Researcher: The target is a polymer-forming cytoskeletal protein from Comamonas, possibly a single domain of it: MSTFEIDFQEQNIRARVPAGSELTGSIAYSTGLLLEGKVSGNLQLNGSLVLLQSGHLDGMVEIHGDAYVLGQMSVEKALIHGVLHIGTGAAVSGFVQARDFQLHAGADVSASLNRLT

The starting antibody Fv, with heavy chain (HC) and light chain (LC) each numbered sequentially, is: VH: QVQLQQSGSELVRPGASVKLSCKASGYDFEDYNIHWVKQRPGQGLEWIGTIYPWPDIAYYDEKFKNKATLTVDTSSSTAFMQLSSLTSEDSAVYFCTRNYRYGRVRIDFAYWGQGTLVTVSA VL: QAVVTQESALTTSPGETVTLTCRSSTGAVTDGNGANWVQEKPDHFFTGLIGDTSNRVPGVPARFSGSLIGHKAALTITGAQTEDESVYFCALRYNGVWVFGGGTKLTVL

This is the structural model for those sequences.
């Protein structure tokens, strides 16, 4: 598994969807999100995403920050204004745009990854 | 005024476990991380790990992953470190230390507790 | 595992400028290593001085400054005072893991 520390305060992460929770629909947070449970639909964050190993994210996503993906991300489209980090054991599929990408060995990436201009 | 009050010294036998506490006051407990640091007699300092009280997530030096467990009780503003399967190598003074954060500035070892002596009697 | 190395001892005099260094076995120290400096006074009294290479903890006297010099982290005491006689530790971060140096005993004659 990835050995990096996530600085929750620097990444402006102040909201949490705990494991076992499932949210569906149009969901927006004015901060970043720690996602341990499941979110499906339209997600918009005014901050960074931390998607832990137990987390699942499906649908349309816009992140005004970085994204750290250690779990499952299946998107129709994701727009990440910062850097997308994909950790060991993570799975990412769909169409993804980000400022830049950092992929770790053992990540399962079947997504189309496109740098923002 | 930031204060970290650590629990009293411990005399324990090999193979036992001990749980050390670090009671914080003078600030909002969930807004800062806490590091734990080991100092053996005549030795320097070893970083054990860091806990973020919110969201209650800890990170460890690999050497301590199977030795130390970091937890918090936010209702009492207290951090804990449990040390398991004690040996003479675990005899040391253990410190909790809190970061200072200002904008994008990170100062990790800013404020220190007074230390807790653990003696493992063979 | 990275090894962080400090001078074992340094001697200075009141009013002099002294610089303590902190070297990494993995290469040049950069701002990404987030260098911290801490002071240990007798009876295990630890006080943070510097973090993130150069930023002073609130209340730390201005004579203490941090920088990067010659691929090392450095703590400079400008106008050393007798109460500065202490052991000084540096700590460097490597991908979220902290490693402390062995400490420098500063004697102020």
């Amino acid at each position: 598994m990835s050995t990096f520390e996530i600085d929750f305060q620097e990444q402006n992460i102040r909201a949490r969807v705990p494991a076992g929770s499932e949210l569906t629909g149009s969901i927006a947070y004015s901060t970043g999100l720690l996602l341990e449970g499941k979110v499906s639909g339209n997600l918009q964050l005014n901050g960074s995403l931390v998607l832990l190993q137990s987390g699942h994210l499906d649908g349309m996503v816009e992140i005004h920050g970085d994204a750290y993906v250690l779990g499952q991300m299946s998107v129709e489209k994701a727009l990440i204004h910062g850097v997308l980090h994909i950790g060991t054991g993570a799975a990412v599929s769909g169409f993804v745009q980000a400022r830049d990408f950092q992929l770790h060995a053992g990540a399962d990436v079947s997504a189309s990854l496109n740098r923002l201009t | 005024q930031v204060q970290l009050q650590q629990s009293g010294s411990e005399l324990v036998r090999p193979g036992a476990s001990v749980k050390l506490s670090c009671k914080a006051s003078g600030y909002d407990f969930e807004d800062y991380n806490i590091h734990w640091v080991k100092q053996r007699p005549g030795q320097g300092l070893e970083w054990i790990g860091t806990i973020y009280p919110w969201p209650d997530i800890a990170y460890y030096d690999e050497k301590f992953k199977n030795k130390a467990t970091l937890t918090v009780d936010t209702s009492s503003s207290t951090a804990f470190m449990q040390l398991s399967s004690l040996t003479s190598e675990d005899s040391a003074v253990y410190f909790c230390t809190r970061n200072y954060r200002y904008g994008r500035v990170r100062i990790d070892f800013a404020y220190w507790g007074q230390g807790t002596l653990v003696t493992v009697s063979a | 595992q990275a090894v962080v190395t400090q001078e074992s001892a340094l001697t200075t005099s009141p009013g002099e400028t002294v610089t303590l260094t902190c070297r990494s076995s993995t290469g040049a120290v950069t701002d990404g290593n987030g260098a911290n400096w801490v002071q240990e006074k007798p009876d295990h009294f630890f006080t943070g001085l510097i973090g993130d290479t150069s930023n002073r903890v609130p209340g730390v006297p201005a004579r203490f400054s941090g920088s990067l010099i010659g691929h090392k982290a450095a703590l400079t005491i400008t106008g050393a005072q007798t109460e500065d006689e202490s052991v000084y530790f540096c700590a460097l971060r490597y991908n979220g893991v902290w490693v402390f140096g062995g400490g420098t005993k500063l004697t102020v004659l």

Modeller: Every structure here, and every gain, loss or lack of change, is a computational estimate rather than a measurement.

Researcher: The first trial is HC tyrosine 52 to histidine, in CDR-H2. The tyrosine hydrogen-bonds to target Glu5 and lies against Glu5, Asp7 and Phe8. Is this a gain-of-affinity substitution?

Modeller: No, predicted affinity falls sharply, and the starting design remains the template, our best so far. The variant cannot be placed reliably on the target. Histidine's smaller, more polar ring probably covers this stretch less well.

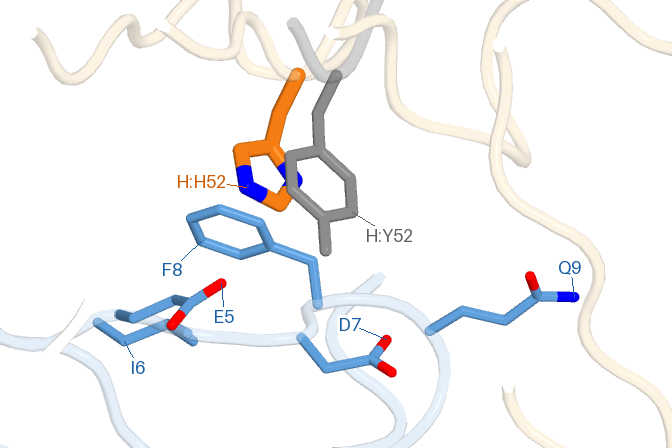
HC tyrosine 52 to histidine beside target Glu5 to Gln9, with the old side chain gray, the new one orange and target residues blue. The close-ups each come from a single predicted structure, whose polar contacts are dashed; the description keeps to bonds found in a majority of the models.

Researcher: LC Gly96, in CDR-L3, just grazes target Glu5. Is binding preserved, improved or reduced following glycine 96 to glutamate?

Modeller: Reduced, by prediction, so the template stays. No dependable binding mode emerges. There may be little room for a side chain here, and an acidic one could also repel target Glu5.

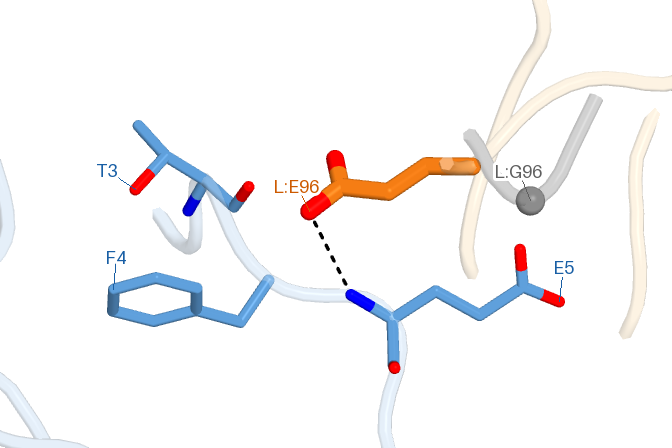
LC glycine 96 to glutamate, with target Thr3, Phe4 and Glu5.

Researcher: HC Asn99, in CDR-H3, makes only slight contact with target Gln9. Weaker or stronger: the binder with asparagine 99 to arginine?

Modeller: Stronger in the prediction, and this becomes the template. HC Arg99 forms a salt bridge with target Asp7 and a hydrogen bond to Gln9. Its length and positive charge probably let it engage partners that asparagine could hardly reach.

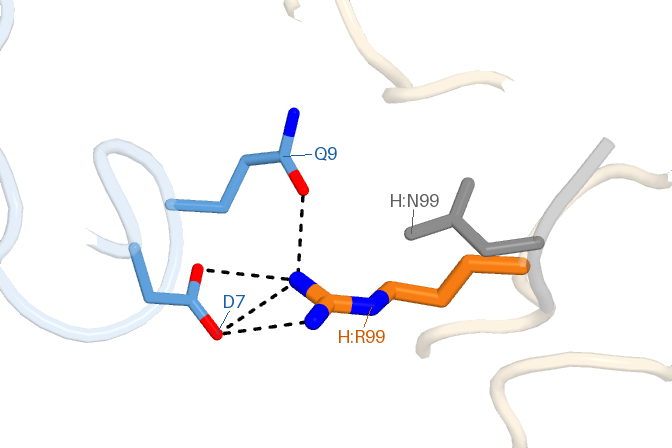
HC asparagine 99 to arginine, with target Asp7 and Gln9.

Researcher: This trial combines HC isoleucine 57 to leucine, HC tyrosine 59 to methionine and LC glycine 96 to asparagine. In CDR-H2, Ile57 rests on target Phe8, while Tyr59 lies along Glu5, Ile6 and Phe8 and hydrogen-bonds to the Ile6 backbone. LC Gly96 grazes target Glu5. Do these reduce affinity?

Modeller: Yes, predicted affinity drops steeply, and none is kept. The complex has no trustworthy arrangement. Methionine lacks tyrosine's ring and hydroxyl, which could matter, but the effects of these substitutions cannot be separated.

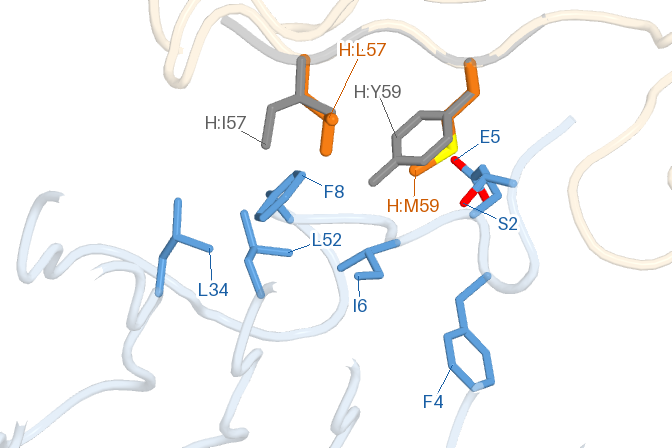
HC tyrosine 59 to methionine and isoleucine 57 to leucine, laid onto the template's pose near target Glu5, Ile6 and Phe8.

Researcher: Now take HC tyrosine 52 to valine, HC arginine 99 to lysine and LC glycine 96 to aspartate. In this template, HC Tyr52 hydrogen-bonds to target Glu5 and contacts Asp7, Phe8 and Gln9. HC Arg99 holds target Asp7 and Gln9, and LC Gly96 brushes target Glu5. How would you describe the impact on binding?

Modeller: Strongly negative, most likely, as computed, and the template is unchanged. Again the binder's position is uncertain. A smaller HC residue 52 and an acidic LC residue 96 both echo earlier losses, so this says little about the lysine.

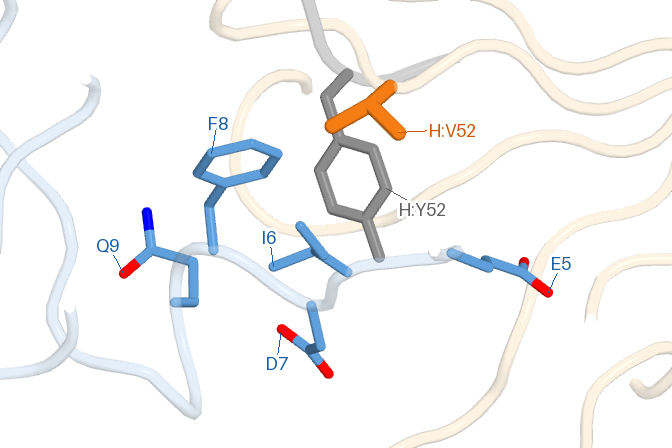
HC tyrosine 52 to valine, with target Glu5 to Gln9.

Researcher: The next trial has HC tyrosine 32 to leucine, arginine 101 to tyrosine and arginine 106 to lysine. Tyr32, in CDR-H1, skims target Gln9. In the template's CDR-H3, Arg101 leans on target Gln9 and Arg106 forms a salt bridge with Glu10. Is complex formation favoured or disfavoured?

Modeller: Favoured, according to the prediction, and all three enter the template. HC Leu32 still only skims target Gln9. HC Tyr101 lies against both Gln9 and Glu10 in the target's helix, and HC Lys106 pairs with Asp7 as well as Glu10. Broader ring contact and a charge shared between acids could each help, though neither is tested alone here.

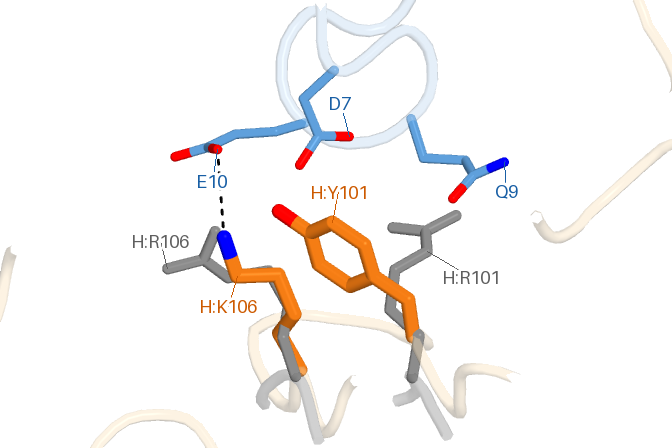
HC arginine 101 to tyrosine and arginine 106 to lysine, with target Asp7, Gln9 and Glu10.

Researcher: HC Asp31, in CDR-H1, has a backbone hydrogen bond to target Gln9, and HC Tyr101 covers target Gln9 and Glu10. Do aspartate 31 to serine and tyrosine 101 to serine together give a gain of affinity?

Modeller: No, they lower predicted affinity and are dropped. HC Ser31 keeps the backbone bond, but HC Ser101 has no lasting contact with the target. The missing ring is the likelier cause, although the pair doesn't isolate it.

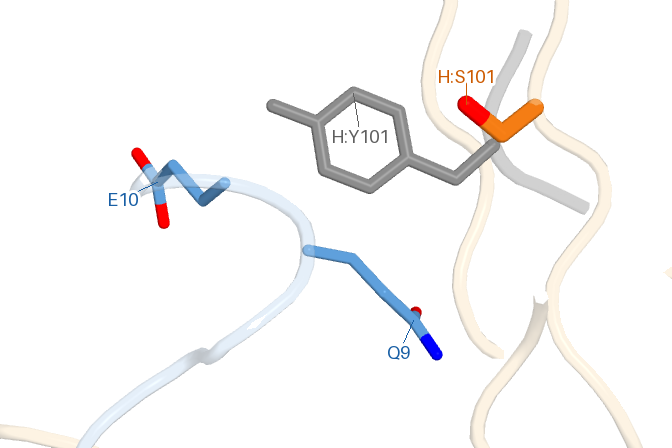
HC tyrosine 101 to serine, with target Gln9 and Glu10.

Researcher: HC Tyr59 lies along target Glu5, Ile6 and Phe8, bonding to the Ile6 backbone. Is binding preserved, improved or reduced following tyrosine 59 to arginine?

Modeller: It is predicted to be reduced, so the tyrosine stays. HC Arg59 bonds to the backbone of target Phe4 instead and loses the tyrosine's packing. Target Glu5 gains a salt bridge from LC Arg93 and a backbone hydrogen bond from LC Gly96, but these apparently cannot replace a ring seated against hydrophobic residues.

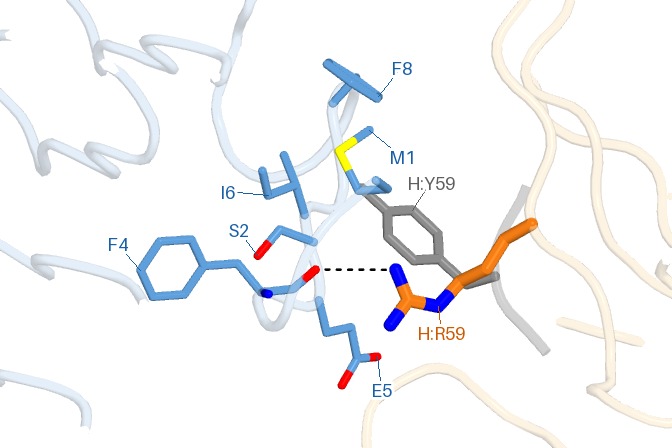
HC tyrosine 59 to arginine, with target Phe4, Glu5, Ile6 and Phe8.

Researcher: HC Ile57 shares target Phe8 with that same tyrosine. Weaker or stronger: the binder with HC isoleucine 57 to tyrosine and tyrosine 59 to glutamate?

Modeller: Much weaker, by prediction, and neither is carried forward. No credible docking emerges. Glutamate removes the ring and puts negative charge near target Glu5, while a tyrosine at 57 might crowd target Phe8. Either could be responsible.

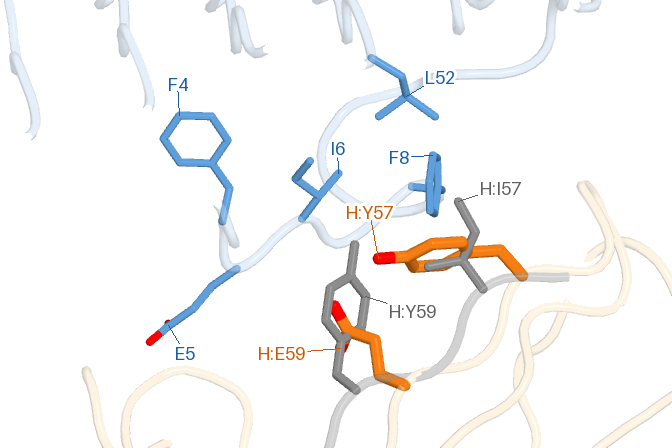
HC tyrosine 59 to glutamate and isoleucine 57 to tyrosine, with target Phe4, Glu5, Ile6, Phe8 and Leu52.

Researcher: HC Asp31 meets target Gln9 through a backbone hydrogen bond. Does aspartate 31 to glutamate reduce affinity?

Modeller: No, predicted affinity seems steady, and the template keeps aspartate. HC Glu31 makes the same bond, as serine did, so this contact appears indifferent to the side chain.

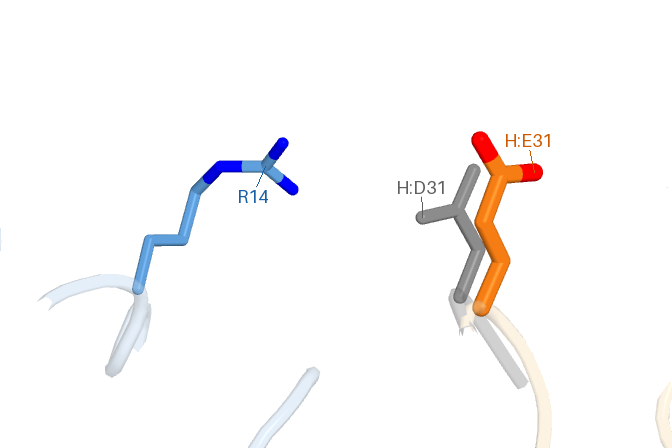
HC aspartate 31 to glutamate, with target Arg14.

Researcher: HC Tyr101 rests against target Gln9 and Glu10. How would you describe the impact of tyrosine 101 to histidine?

Modeller: Negative, most likely, in the computed complex, so tyrosine is retained. HC His101 reaches target Gln9 but not Glu10. Arginine and serine also failed to lie against both, which suggests that tyrosine's broad ring suits this helical surface.

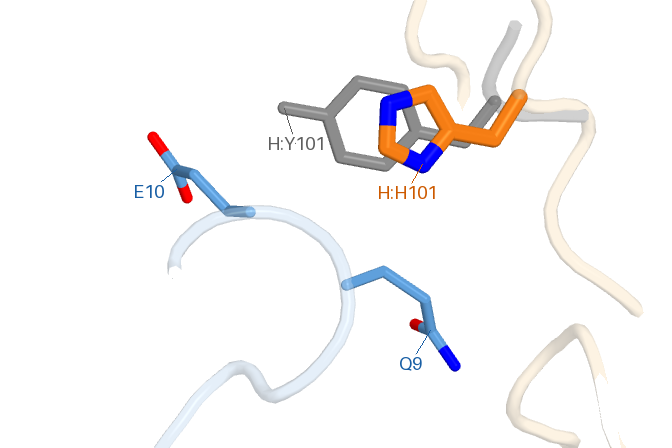
HC tyrosine 101 to histidine, with target Gln9 and Glu10.

Researcher: HC Trp54, in CDR-H2, lies over target Ile13, Arg14, Ala15 and Arg16, and LC Asn95, in CDR-L3, brushes target Glu5. Is complex formation favoured or disfavoured by HC tryptophan 54 to phenylalanine with LC asparagine 95 to arginine?

Modeller: Neither; it is predicted to be about the same, and the template stands. HC Phe54 still covers target Ile13 to Ala15, though not Arg16. LC Arg95 only glances off target Ser2, Glu5 and His104. A smaller aromatic ring seems adequate here, unless the substitutions offset each other.

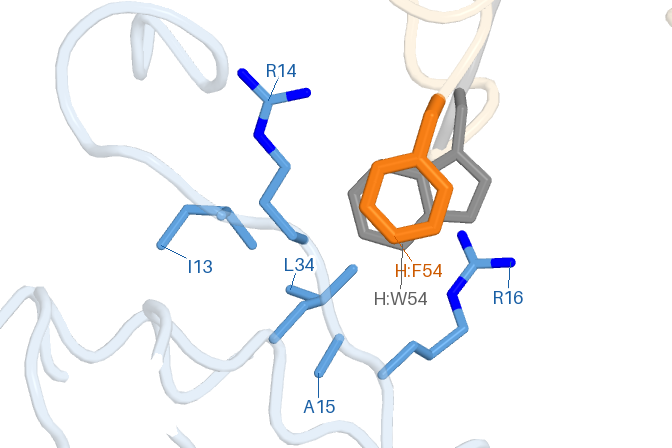
HC tryptophan 54 to phenylalanine, with target Ile13 to Arg16 and Leu34.

Researcher: HC Leu32 skims target Gln9, and HC Tyr52 now sits against target Asp7, Phe8 and Gln9. Do leucine 32 to glycine and tyrosine 52 to tryptophan give a gain of affinity?

Modeller: Yes, predicted affinity improves greatly, and both join the template. HC Trp52 keeps those contacts and adds a hydrogen bond to the backbone of target Ile6, presumably through its indole NH. HC Gly32 remains marginal, while HC Asp31 gains a side-chain hydrogen bond to target Gln9. A large ring at 52 fits the losses with histidine and valine, but glycine may also help by making room, so the credit belongs to the pair.

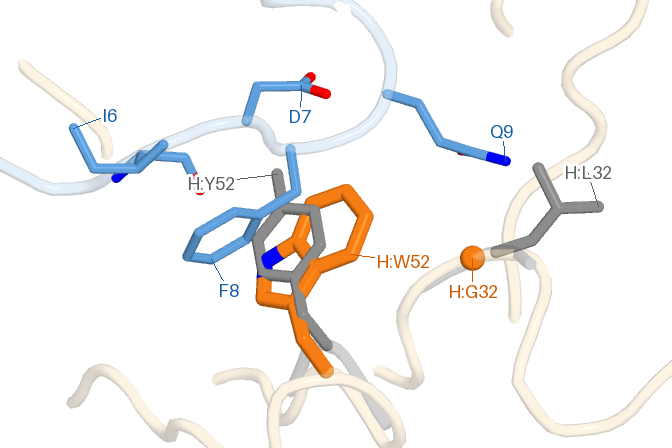
HC tyrosine 52 to tryptophan and leucine 32 to glycine, with target Ile6 to Gln9.

Researcher: HC Pro55, in CDR-H2, nestles against target Phe8 and Leu34 and has a backbone hydrogen bond to Arg16. Is binding preserved, improved or reduced following proline 55 to leucine?

Modeller: Reduced, as modelled, so proline stays. The binder shifts, and HC Leu55 keeps target Phe8 and the Arg16 bond but trades Leu34 for Ile13 and Arg14. HC Trp52 loses its bond to target Ile6 and its contact with Gln9, and HC Asp31 reverts to a backbone bond. New contacts from HC Glu30 to target Arg14 and HC Trp54 to target Phe8 apparently don't compensate. Compact, rigid proline probably keeps the loop aligned.

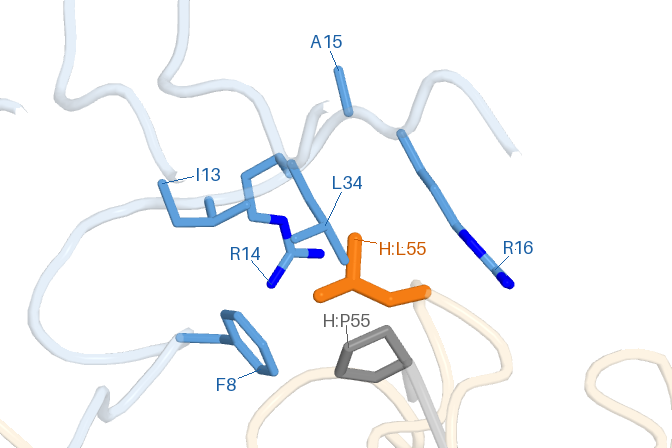
HC proline 55 to leucine, with target Phe8, Ile13 to Arg16 and Leu34.

Researcher: HC Gly32 lightly touches target Gln9, and HC Trp54 covers target Ile13 to Ala15. Weaker or stronger: the binder with glycine 32 to arginine and tryptophan 54 to phenylalanine?

Modeller: Far weaker in the prediction, and the template holds. HC Phe54 covers the same patch plus target Arg16, and HC Arg32 hardly engages target Gln9. However, HC Asp31 loses its bond to target Gln9, HC Trp52 its bond to target Ile6, and HC Tyr59 its packing against Ile6. Since phenylalanine seemed tolerated earlier, I suspect the bulky arginine disturbs its neighbours, though it isn't tested alone.

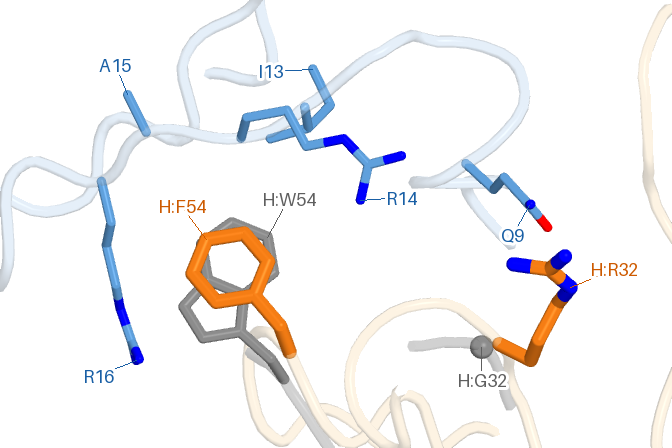
HC tryptophan 54 to phenylalanine and glycine 32 to arginine, with target Gln9 and Ile13 to Arg16.

Researcher: Which design is best overall?

Modeller: The current template, with HC Gly32, Trp52, Arg99, Tyr101 and Lys106 and an unchanged LC. It is predicted to bind far better than the start, with a confidently modelled interface. Its sequence is: VH: QVQLQQSGSELVRPGASVKLSCKASGYDFEDGNIHWVKQRPGQGLEWIGTIWPWPDIAYYDEKFKNKATLTVDTSSSTAFMQLSSLTSEDSAVYFCTRRYYYGRVKIDFAYWGQGTLVTVSA VL: QAVVTQESALTTSPGETVTLTCRSSTGAVTDGNGANWVQEKPDHFFTGLIGDTSNRVPGVPARFSGSLIGHKAALTITGAQTEDESVYFCALRYNGVWVFGGGTKLTVL

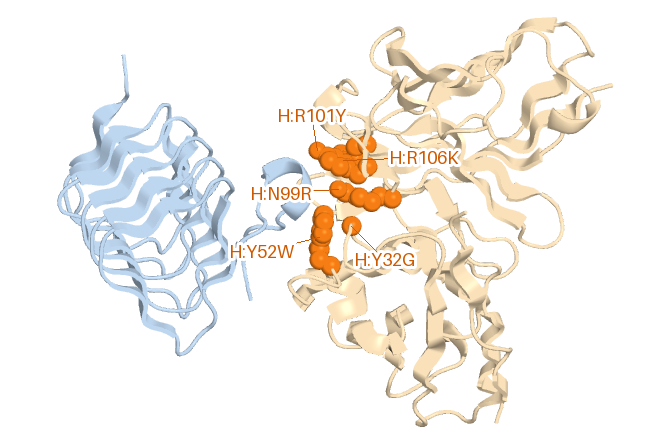
The whole final complex, with the target pale blue, the binder pale orange and side chains that differ from the start as orange spheres.

Researcher: What does this target want from a binder?

Modeller: The predictions favour large aromatic residues along target Phe4 to Gln9, with HC Trp52 and Tyr59 supplying both packing and hydrogen bonds to the Ile6 backbone. HC Ile57 and Pro55 add compact hydrophobic contact with target Phe8, and an aromatic ring at HC 54 covers target Ile13 to Ala15.

They also favour positive charge facing the target's acids, with HC Arg99 at Asp7 and HC Lys106 between Asp7 and Glu10. Target Gln9 takes hydrogen bonds from HC Arg99 and Asp31 and suits a broad ring at HC 101.

They disfavour smaller residues at HC 52 or 101, replacing HC Tyr59 or Pro55, and an acid at LC 96. Once HC Trp52 is present, bulk at HC 32 is probably best avoided too.